A minibinder for a MarR family regulator

An arginine projects from a helix of the target, offering a hydrocarbon stem for packing and a charged tip for hydrogen bonds. The site around it includes helical surfaces and loops with exposed backbone. The target is a MarR family winged helix-turn-helix transcriptional regulator from Actinomycetes, and the binder is a three-helix protein of 65 residues. All structures and outcomes here are model predictions, and experiments might show otherwise.

Target sequence: MSDEAALDELERSLAAVAQHLAGRATAGDLAERCGFELPPASWALLEHLDDHGPLRVSDIAACHGVDVSSITPRLKRLEQAGLVTRARDRADARSFLISIAPEGARALESVHAARRETLRQALAGTDPAFVAGAATVLRRLSDHLAQESHVAPR

Starting binder sequence: SRQKEFERVMDEATDEWYKKVGKGNPFAGTIYPNVLLPVRIALKQGKSAEEQRRIARKILQLDQN

The two are predicted to dock like this:
Amino acid sequence: MSDEAALDELERSLAAVAQHLAGRATAGDLAERCGFELPPASWALLEHLDDHGPLRVSDIAACHGVDVSSITPRLKRLEQAGLVTRARDRADARSFLISIAPEGARALESVHAARRETLRQALAGTDPAFVAGAATVLRRLSDHLAQESHVAPR
Amino acid sequence: SRQKEFERVMDEATDEWYKKVGKGNPFAGTIYPNVLLPVRIALKQGKSAEEQRRIARKILQLDQN
């Protein structure tokens, strides 16, 4: 397989995977696993806090490319569910820091477990060396695109 | 404002997706902002809210019959 043919196949495969993540093929039971439901924007915020928190509300808004007024309702939902906590910033008492709570971390463990189960079944029988190689390639691509877009890496 | 219209487009599309097909999906947190990144690119390119909505709906397959 030529280098150009491999890149063409990679491009097509990435596009297909992206579309299927939005489709019905990824049915799941996340609400049943966690005992609650969150809209996609709230899940995205929770994952961001787990990766990068504690953060100021203004930092969260900047990283997500949205106004602070759009972050406030998402934070309210997460606070009502007990998934995040708010505390005054010791370095600047005029601001608050948002942190993931232990229940929020546990909810994300359920998300990752569900994602791993999906991958395990989809990749059953695949040589582990190919899976590891793919992970390396995807990590490099993700890092590059995050730098280009100024979107925090996943 | 253009930023507020963009955010409305994003929220409306992801909420509809969630209700129709996305409940329980363990990748739901990746739909916004990652899967819909082309909508943000369209915003930066000066595309209208109507075009942004068309892009979001196409990516999320919301107009299929």
């Amino acid at each position: 397989m030529s280098d150009e043919a491999a890149l063409d196949e990679l491009e097509r495969s990435l596009a297909a995977v992206a579309q299927h993540l939005a489709g019905r093929a990824t049915a799941g039971d996340l609400a049943e696993r966690c005992g609650f439901e969150l809209p996609p924007a709230s899940w995205a915020l929770l994952e961001h806090l787990d990766d990068h928190g504690p953060l100021r509300v203004s930092d969260i808004a900047a990283c997500h490319g949205v106004d602070v007024s759009s972050i406030t309702p998402r934070l309210k939902r997460l606070e009502q569910a007990g998934l995040v906590t708010r505390a005054r910033d010791r370095a600047d008492a005029r601001s608050f820091l948002i942190s993931i709570a232990p229940e929020g971390a546990r909810a994300l463990e359920s998300v990752h477990a569900a994602r791993r189960e999906t991958l395990r079944q989809a990749l059953a029988g695949t040589d582990p060396a190919f899976v590891a190689g793919a992970a390396t390639v995807l990590r490099r691509l993700s890092d590059h695109l995050a730098q280009e877009s100024h979107v925090a890496p996943r | 404002s253009r930023q507020k219209e963009f955010e409305r487009v994003m929220d409306e599309a992801t909420d509809e997706w969630y209700k129709k097909v996305g409940k329980g999906n363990p990748f739901a947190g990746t739909i916004y902002p990652n899967v819909l990144l082309p909508v943000r690119i369209a915003l930066k390119q000066g595309k209208s809210a109507e075009e942004q909505r068309r892009i979001a709906r196409k990516i999320l397959q919301l107009d299929q019959n």

That arginine, target Arg115, meets Pro26 and Phe27 in the loop after the binder's first helix. The first helix itself lies across target Pro40, while the second reaches target His64 and Gly65. Each mutant is made from and compared with the reference, the best design so far, which is initially the starting sequence.

The first mutant has glutamine in place of Phe27, whose ring rests against target Leu21, Thr26, Arg115 and Thr118. The sequence containing this replacement is predicted to bind more loosely, and the reference stands. No reliable bound arrangement emerges, but a flexible polar amide is plausibly a poor substitute for a broad nonpolar ring.

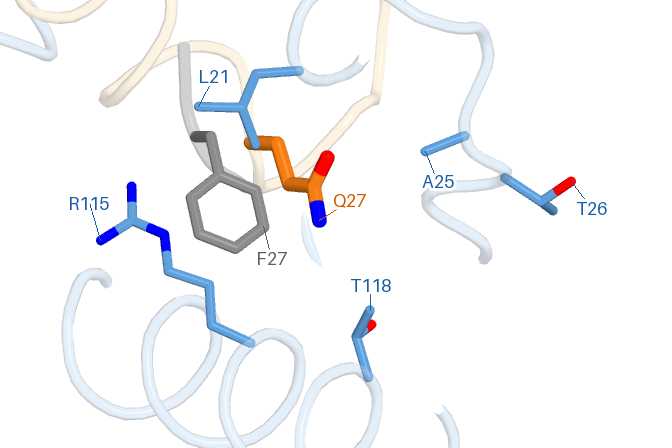
Glutamine (orange) in place of Phe27 (gray), with target residues including Leu21, Thr26, Arg115 and Thr118 in blue. Dashes in these pictures mark polar contacts in a single prediction; the discussion ignores those that don't recur across predictions.

The next mutant has serine in place of Ile31 and proline in place of Ile59. Ile31, in the second helix, packs against target Ala22, which Ile59 grazes from the third. The pair may render the binder less potent, by prediction, and is not kept. The complex cannot be modelled with confidence. Serine removes nonpolar bulk and proline can disrupt a helix, so either could be responsible.

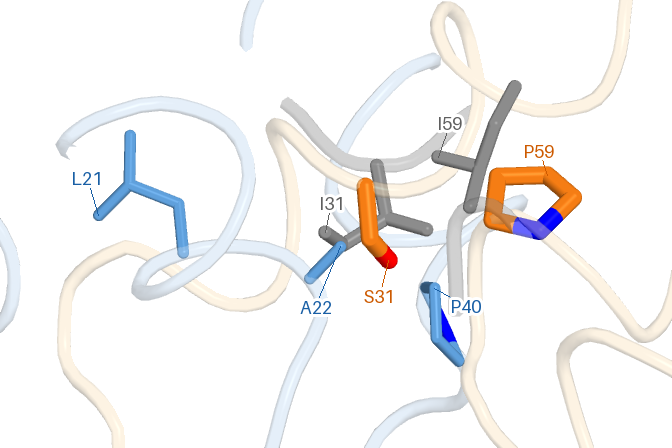
Serine in place of Ile31 and proline in place of Ile59, with target Leu21, Ala22 and Pro40.

Methionine in place of Pro33 comes with phenylalanine in place of Leu37, both in the second helix. Pro33 only brushes target Ala44, and Leu37 has no lasting contact. These replacements leave a much stronger predicted binder, which becomes the reference. Met33 settles against target Ala44 and Phe37 against target Pro153, while binder Lys20, Val21 and Thr30 gain contacts with target Arg24, Gly23 and Arg115, respectively. Fuller packing and a more regular helix may both contribute, and neither replacement can be credited alone.

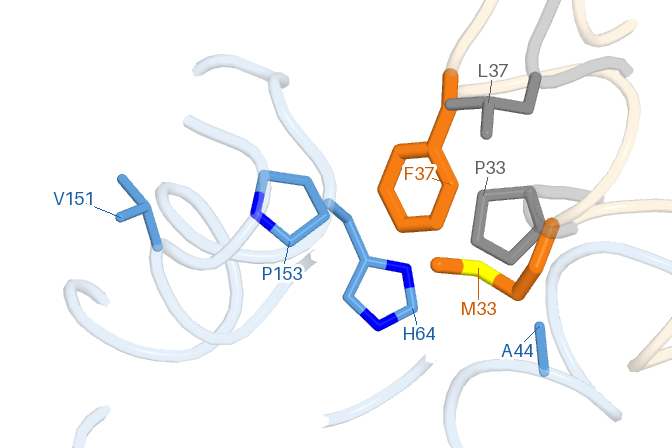
Methionine in place of Pro33 and phenylalanine in place of Leu37, with target Ala44, His64, Val151 and Pro153.

Serine in place of Gly29 adds a side chain where the second helix skims target Pro40, Trp43, Ala44 and Glu47. This sequence is computed to bind far more loosely and is set aside. The serine packs against target Trp43 and Ala44 and hydrogen-bonds to target Glu47 and Arg115, yet binder Lys20 and Val21 lose their hold on the target's Gly23 and Arg24 segment. Even a small side chain may wedge closely fitted surfaces apart.

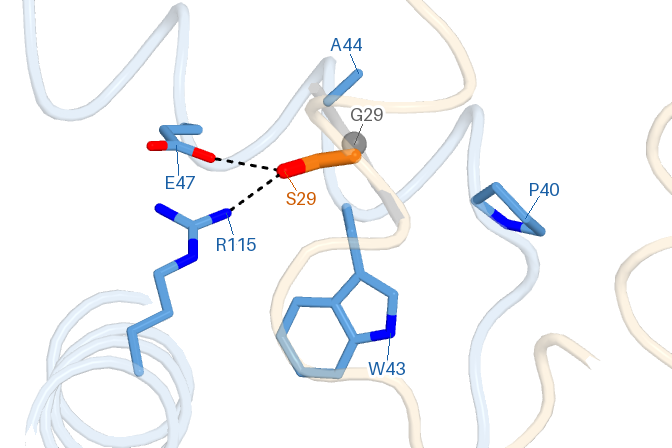
Serine in place of Gly29, with target Pro40, Trp43, Ala44, Glu47 and Arg115.

Another mutant combines histidine in place of Trp17 with methionine in place of Pro26. From the first helix, Trp17 touches target Ala22 and Pro40 and hydrogen-bonds to the Ala22 backbone. Pro26 lies against target Ala114 and Arg115. The model suggests that the pair may render the binder far less potent, and the reference stays. Met26 keeps the proline's contacts and adds target Thr118, whereas His17 scarcely reaches the target. Loss of the large indole is a likely cause, although a more flexible loop could also matter.

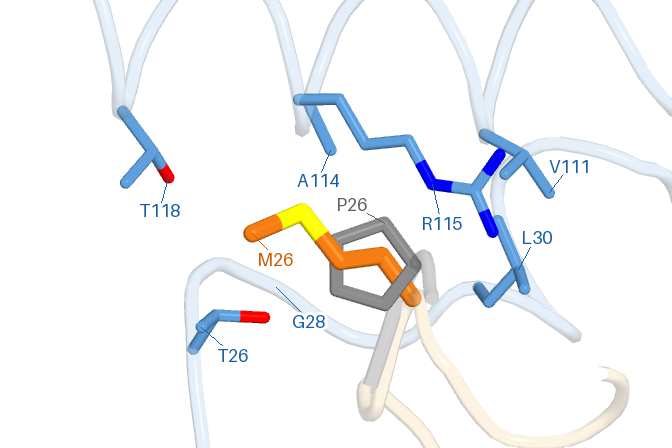
Methionine in place of Pro26, with target residues including Ala114, Arg115 and Thr118.

Tryptophan in place of Phe27 enlarges the loop ring that, in the present reference, touches target Leu21, Thr26 and Arg115. It leaves a stronger predicted binder and is carried forward. The indole keeps those partners and also reaches target Thr118, although binder Gly24 loses a backbone hydrogen bond to target Gly28. Together with the glutamine result, this suggests that the patch rewards a broad aromatic surface.

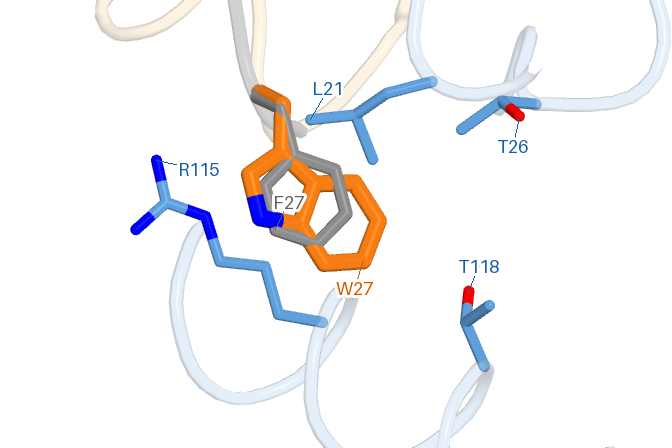
Tryptophan in place of Phe27, with target Leu21, Thr26, Arg115 and Thr118.

Phenylalanine then returns in place of Trp27, together with serine in place of Met33. Trp27 covers the patch just described, and Met33 touches target Ala44 and His64. The resulting sequence is expected to bind more loosely, so Trp27 and Met33 remain. The smaller ring no longer packs against target Thr118, and serine hardly meets target Ala44. Reduced packing at either position could explain the decline.

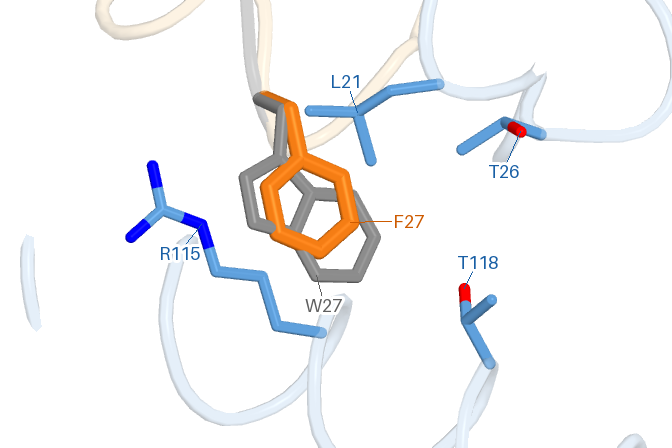
Phenylalanine in place of Trp27, with target Leu21, Thr26, Arg115 and Thr118.

Proline in place of Lys23 alters a loop residue that shares a backbone hydrogen bond with target Gly28. By prediction, it may render the binder less potent than the reference, which is retained. The proline lacks that bond and only grazes target Glu37, and binder Lys20 and Val21 lose their contacts. In this sequence, its constrained backbone may fit poorly against the target loop.

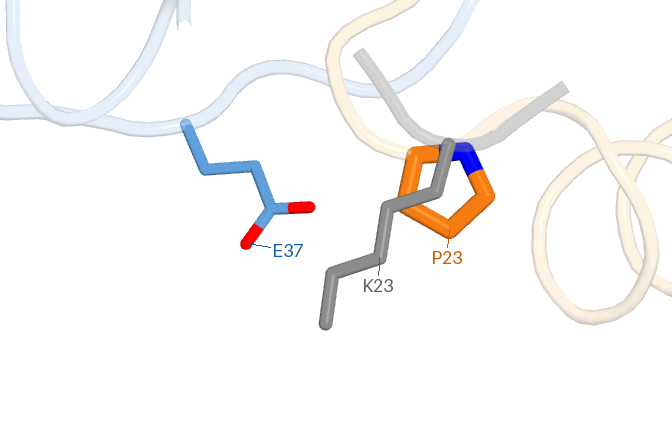
Proline in place of Lys23, with target Glu37.

Proline in place of Asp15 is paired with asparagine in place of Gln61. Asp15, in the first helix, lightly touches target Pro39 and Pro40, while Gln61, in the binder's tail, hydrogen-bonds to the backbone of target Gln19. The pair leaves a weaker binder in the model and is dropped. Pro15 makes no persistent contact, the shorter Asn61 loses the bond, and binder Thr14 comes off target Pro40. Helix distortion and reduced reach are both plausible causes.

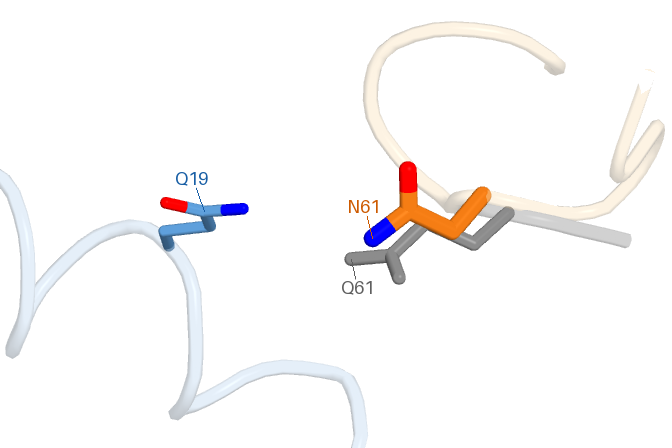
Asparagine in place of Gln61, with target Gln19.

Asparagine in place of Gln61, the partner of target Gln19, appears again with glutamate in place of Tyr18, a first-helix residue resting on target Pro40. The sequence containing both is predicted to bind more loosely and is not adopted. Glu18 still meets target Pro40, but Asn61 merely brushes target Gly23, and binder Asp11 loses its salt bridge to target Arg74. A carboxylate probably covers proline less well than an aromatic ring does, though the two replacements are not separated.

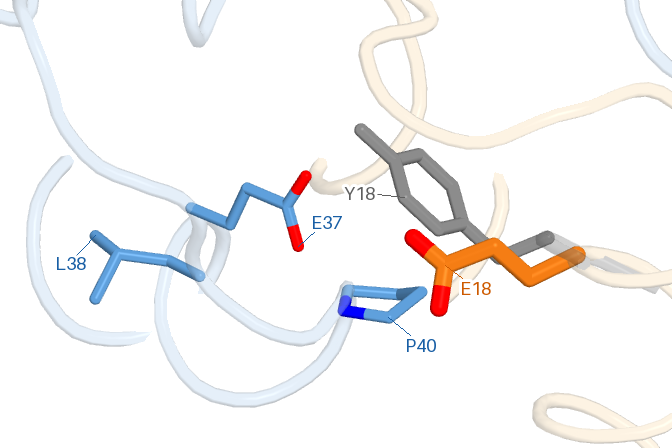
Glutamate in place of Tyr18, with target Glu37, Leu38 and Pro40.

Proline in place of Lys23 is next combined with arginine in place of Leu36. Lys23 makes its backbone bond to target Gly28, and Leu36, in the second helix, leans on target His64. The prediction is that the pair may render the binder more potent, and this mutant becomes the reference. Arg36 preserves the packing and adds a hydrogen bond to the His64 backbone. Pro23 now keeps the Gly28 bond and touches target Ala27, while binder Gln3 and Phe6 take over from Glu7 against target Val66. Since proline alone is unfavorable, arginine appears to make the difference, either directly or by helping the proline fit.

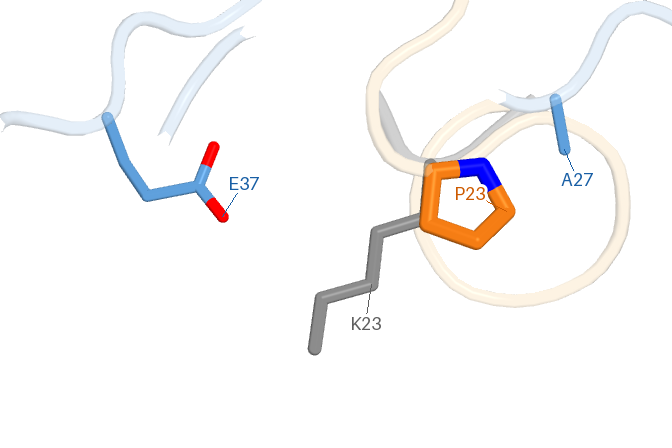
Proline in place of Lys23, with target Ala27 and Glu37.

Threonine in place of Asn25 accompanies asparagine in place of Arg40. In the loop, Asn25 hydrogen-bonds to the backbone of target Leu21 and packs against target Thr26. In the second helix, Arg40 lies over target Gly65. The replacements leave a weaker predicted binder and are discarded. Asn40 bonds to the Gly65 backbone, but Thr25 makes only glancing contacts, and binder Trp17 and Trp27 each lose some packing. The amide of Asn25 may help to position the loop.

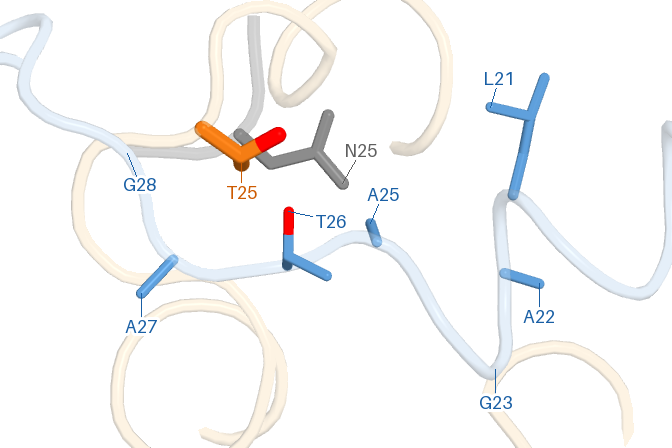
Threonine in place of Asn25, with target residues including Leu21, Thr26 and Gly28.

Glutamine in place of Arg40 comes with aspartate in place of Asn65. Arg40 covers target Gly65, whereas the binder's terminal Asn65 has no regular partner. This sequence is computed to bind more loosely, and the reference holds. Asp65 forms a salt bridge with target Arg24, but Gln40 makes little contact, and binder Lys20 loses its backbone bond to that same arginine. A salt bridge from a presumably mobile chain end may not repay these losses.

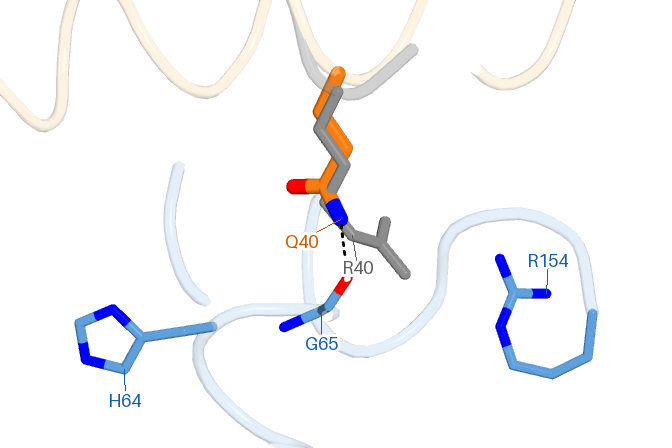
Glutamine in place of Arg40, with target His64, Gly65 and Arg154.

Aspartate in place of Asn25 and tryptophan in place of Arg40 again alter the residues that meet target Leu21, Thr26 and Gly65. As modelled, they may render the binder far less potent, and neither is kept. Asp25 bonds to the backbone of target Thr26 instead of Leu21, Trp40 scarcely touches target Gly65, and binder Trp17 loses its bond to target Ala22. Aspartate lacks the amide's hydrogen-bond donor, and a rigid indole may not lie as arginine does. Either could contribute.

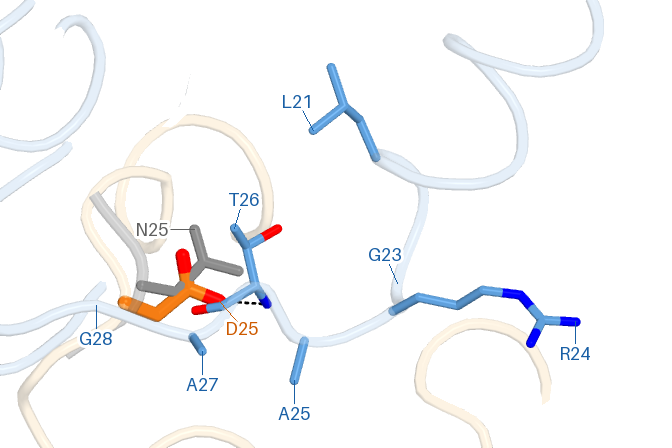
Aspartate in place of Asn25, with target residues including Leu21, Arg24 and Thr26.

Glutamate in place of Arg40, on its own, reverses the charge of the side chain over target Gly65. It leaves a weaker predicted binder, so arginine stays. Glutamate makes only marginal contact there, and binder Phe6 comes away from target Val66. Arginine's length, its charge or both probably suit this spot, consistent with the other mutants at this position.

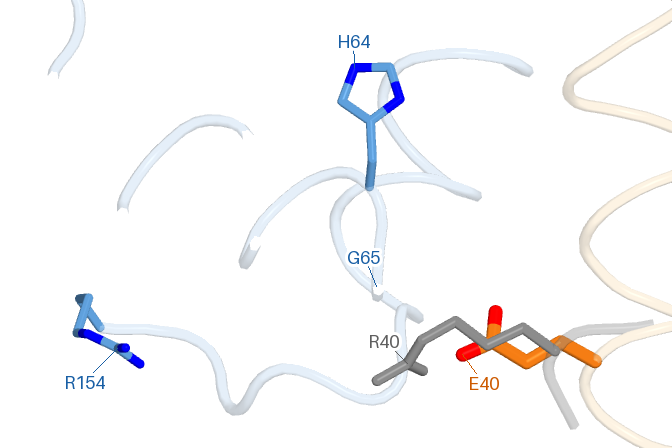
Glutamate in place of Arg40, with target His64, Gly65 and Arg154.

Alanine in place of Asp11 and asparagine in place of Tyr18 both fall in the first helix, where Asp11 pairs with target Arg74 and Tyr18 covers target Pro40. The sequence containing them is predicted to bind far more loosely, and the reference is unchanged. Asn18 still touches Pro40, but the salt bridge disappears and the binder shifts, losing contacts with target Val66 and Asp67. The original residues may together hold the helix in register.

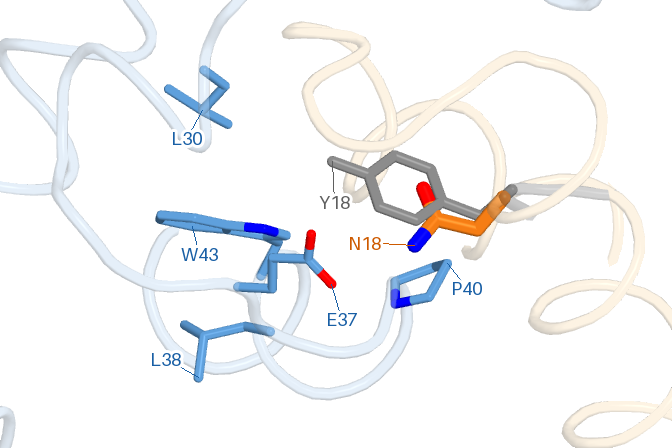
Asparagine in place of Tyr18, with target residues including Leu38, Pro40 and Trp43.

The best design overall carries Pro23, Trp27, Met33, Arg36 and Phe37. It is predicted to bind far better than the starting sequence, with a confidently modelled interface.

Final binder sequence: SRQKEFERVMDEATDEWYKKVGPGNPWAGTIYMNVRFPVRIALKQGKSAEEQRRIARKILQLDQN

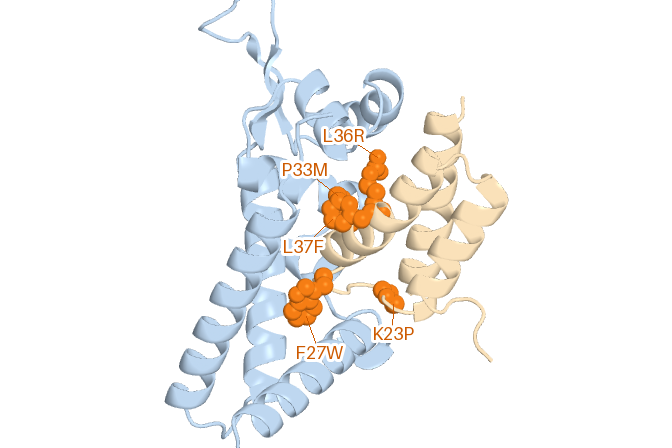
The final complex, with the target pale blue, the binder pale orange and the side chains that differ from the start as orange spheres.

For this target, the predictions favor a large aromatic residue at binder position 27, against target Leu21, Thr26, Arg115 and Thr118, and glycine at position 29, where the surfaces approach closely. They also favor arginines at binder positions 36 and 40, along target His64 and Gly65. Proline at position 23 appears in an improved design only alongside Arg36.

Other preferences rest on paired replacements and are less certain. In the binder's first helix, the predictions favor Trp17 and Tyr18 around target Pro40, and acidic Asp11 opposite target Arg74. In the binder's loop they favor the amide of Asn25 and the ring of Pro26. In its second helix they favor nonpolar Met33 against target Ala44, accompanied by Phe37, whose own contact does not persist in the final complex. They weigh against introducing prolines into helices, exchanging nonpolar contact residues for smaller polar ones, and gaining a hydrogen bond or salt bridge at the expense of the surrounding fit.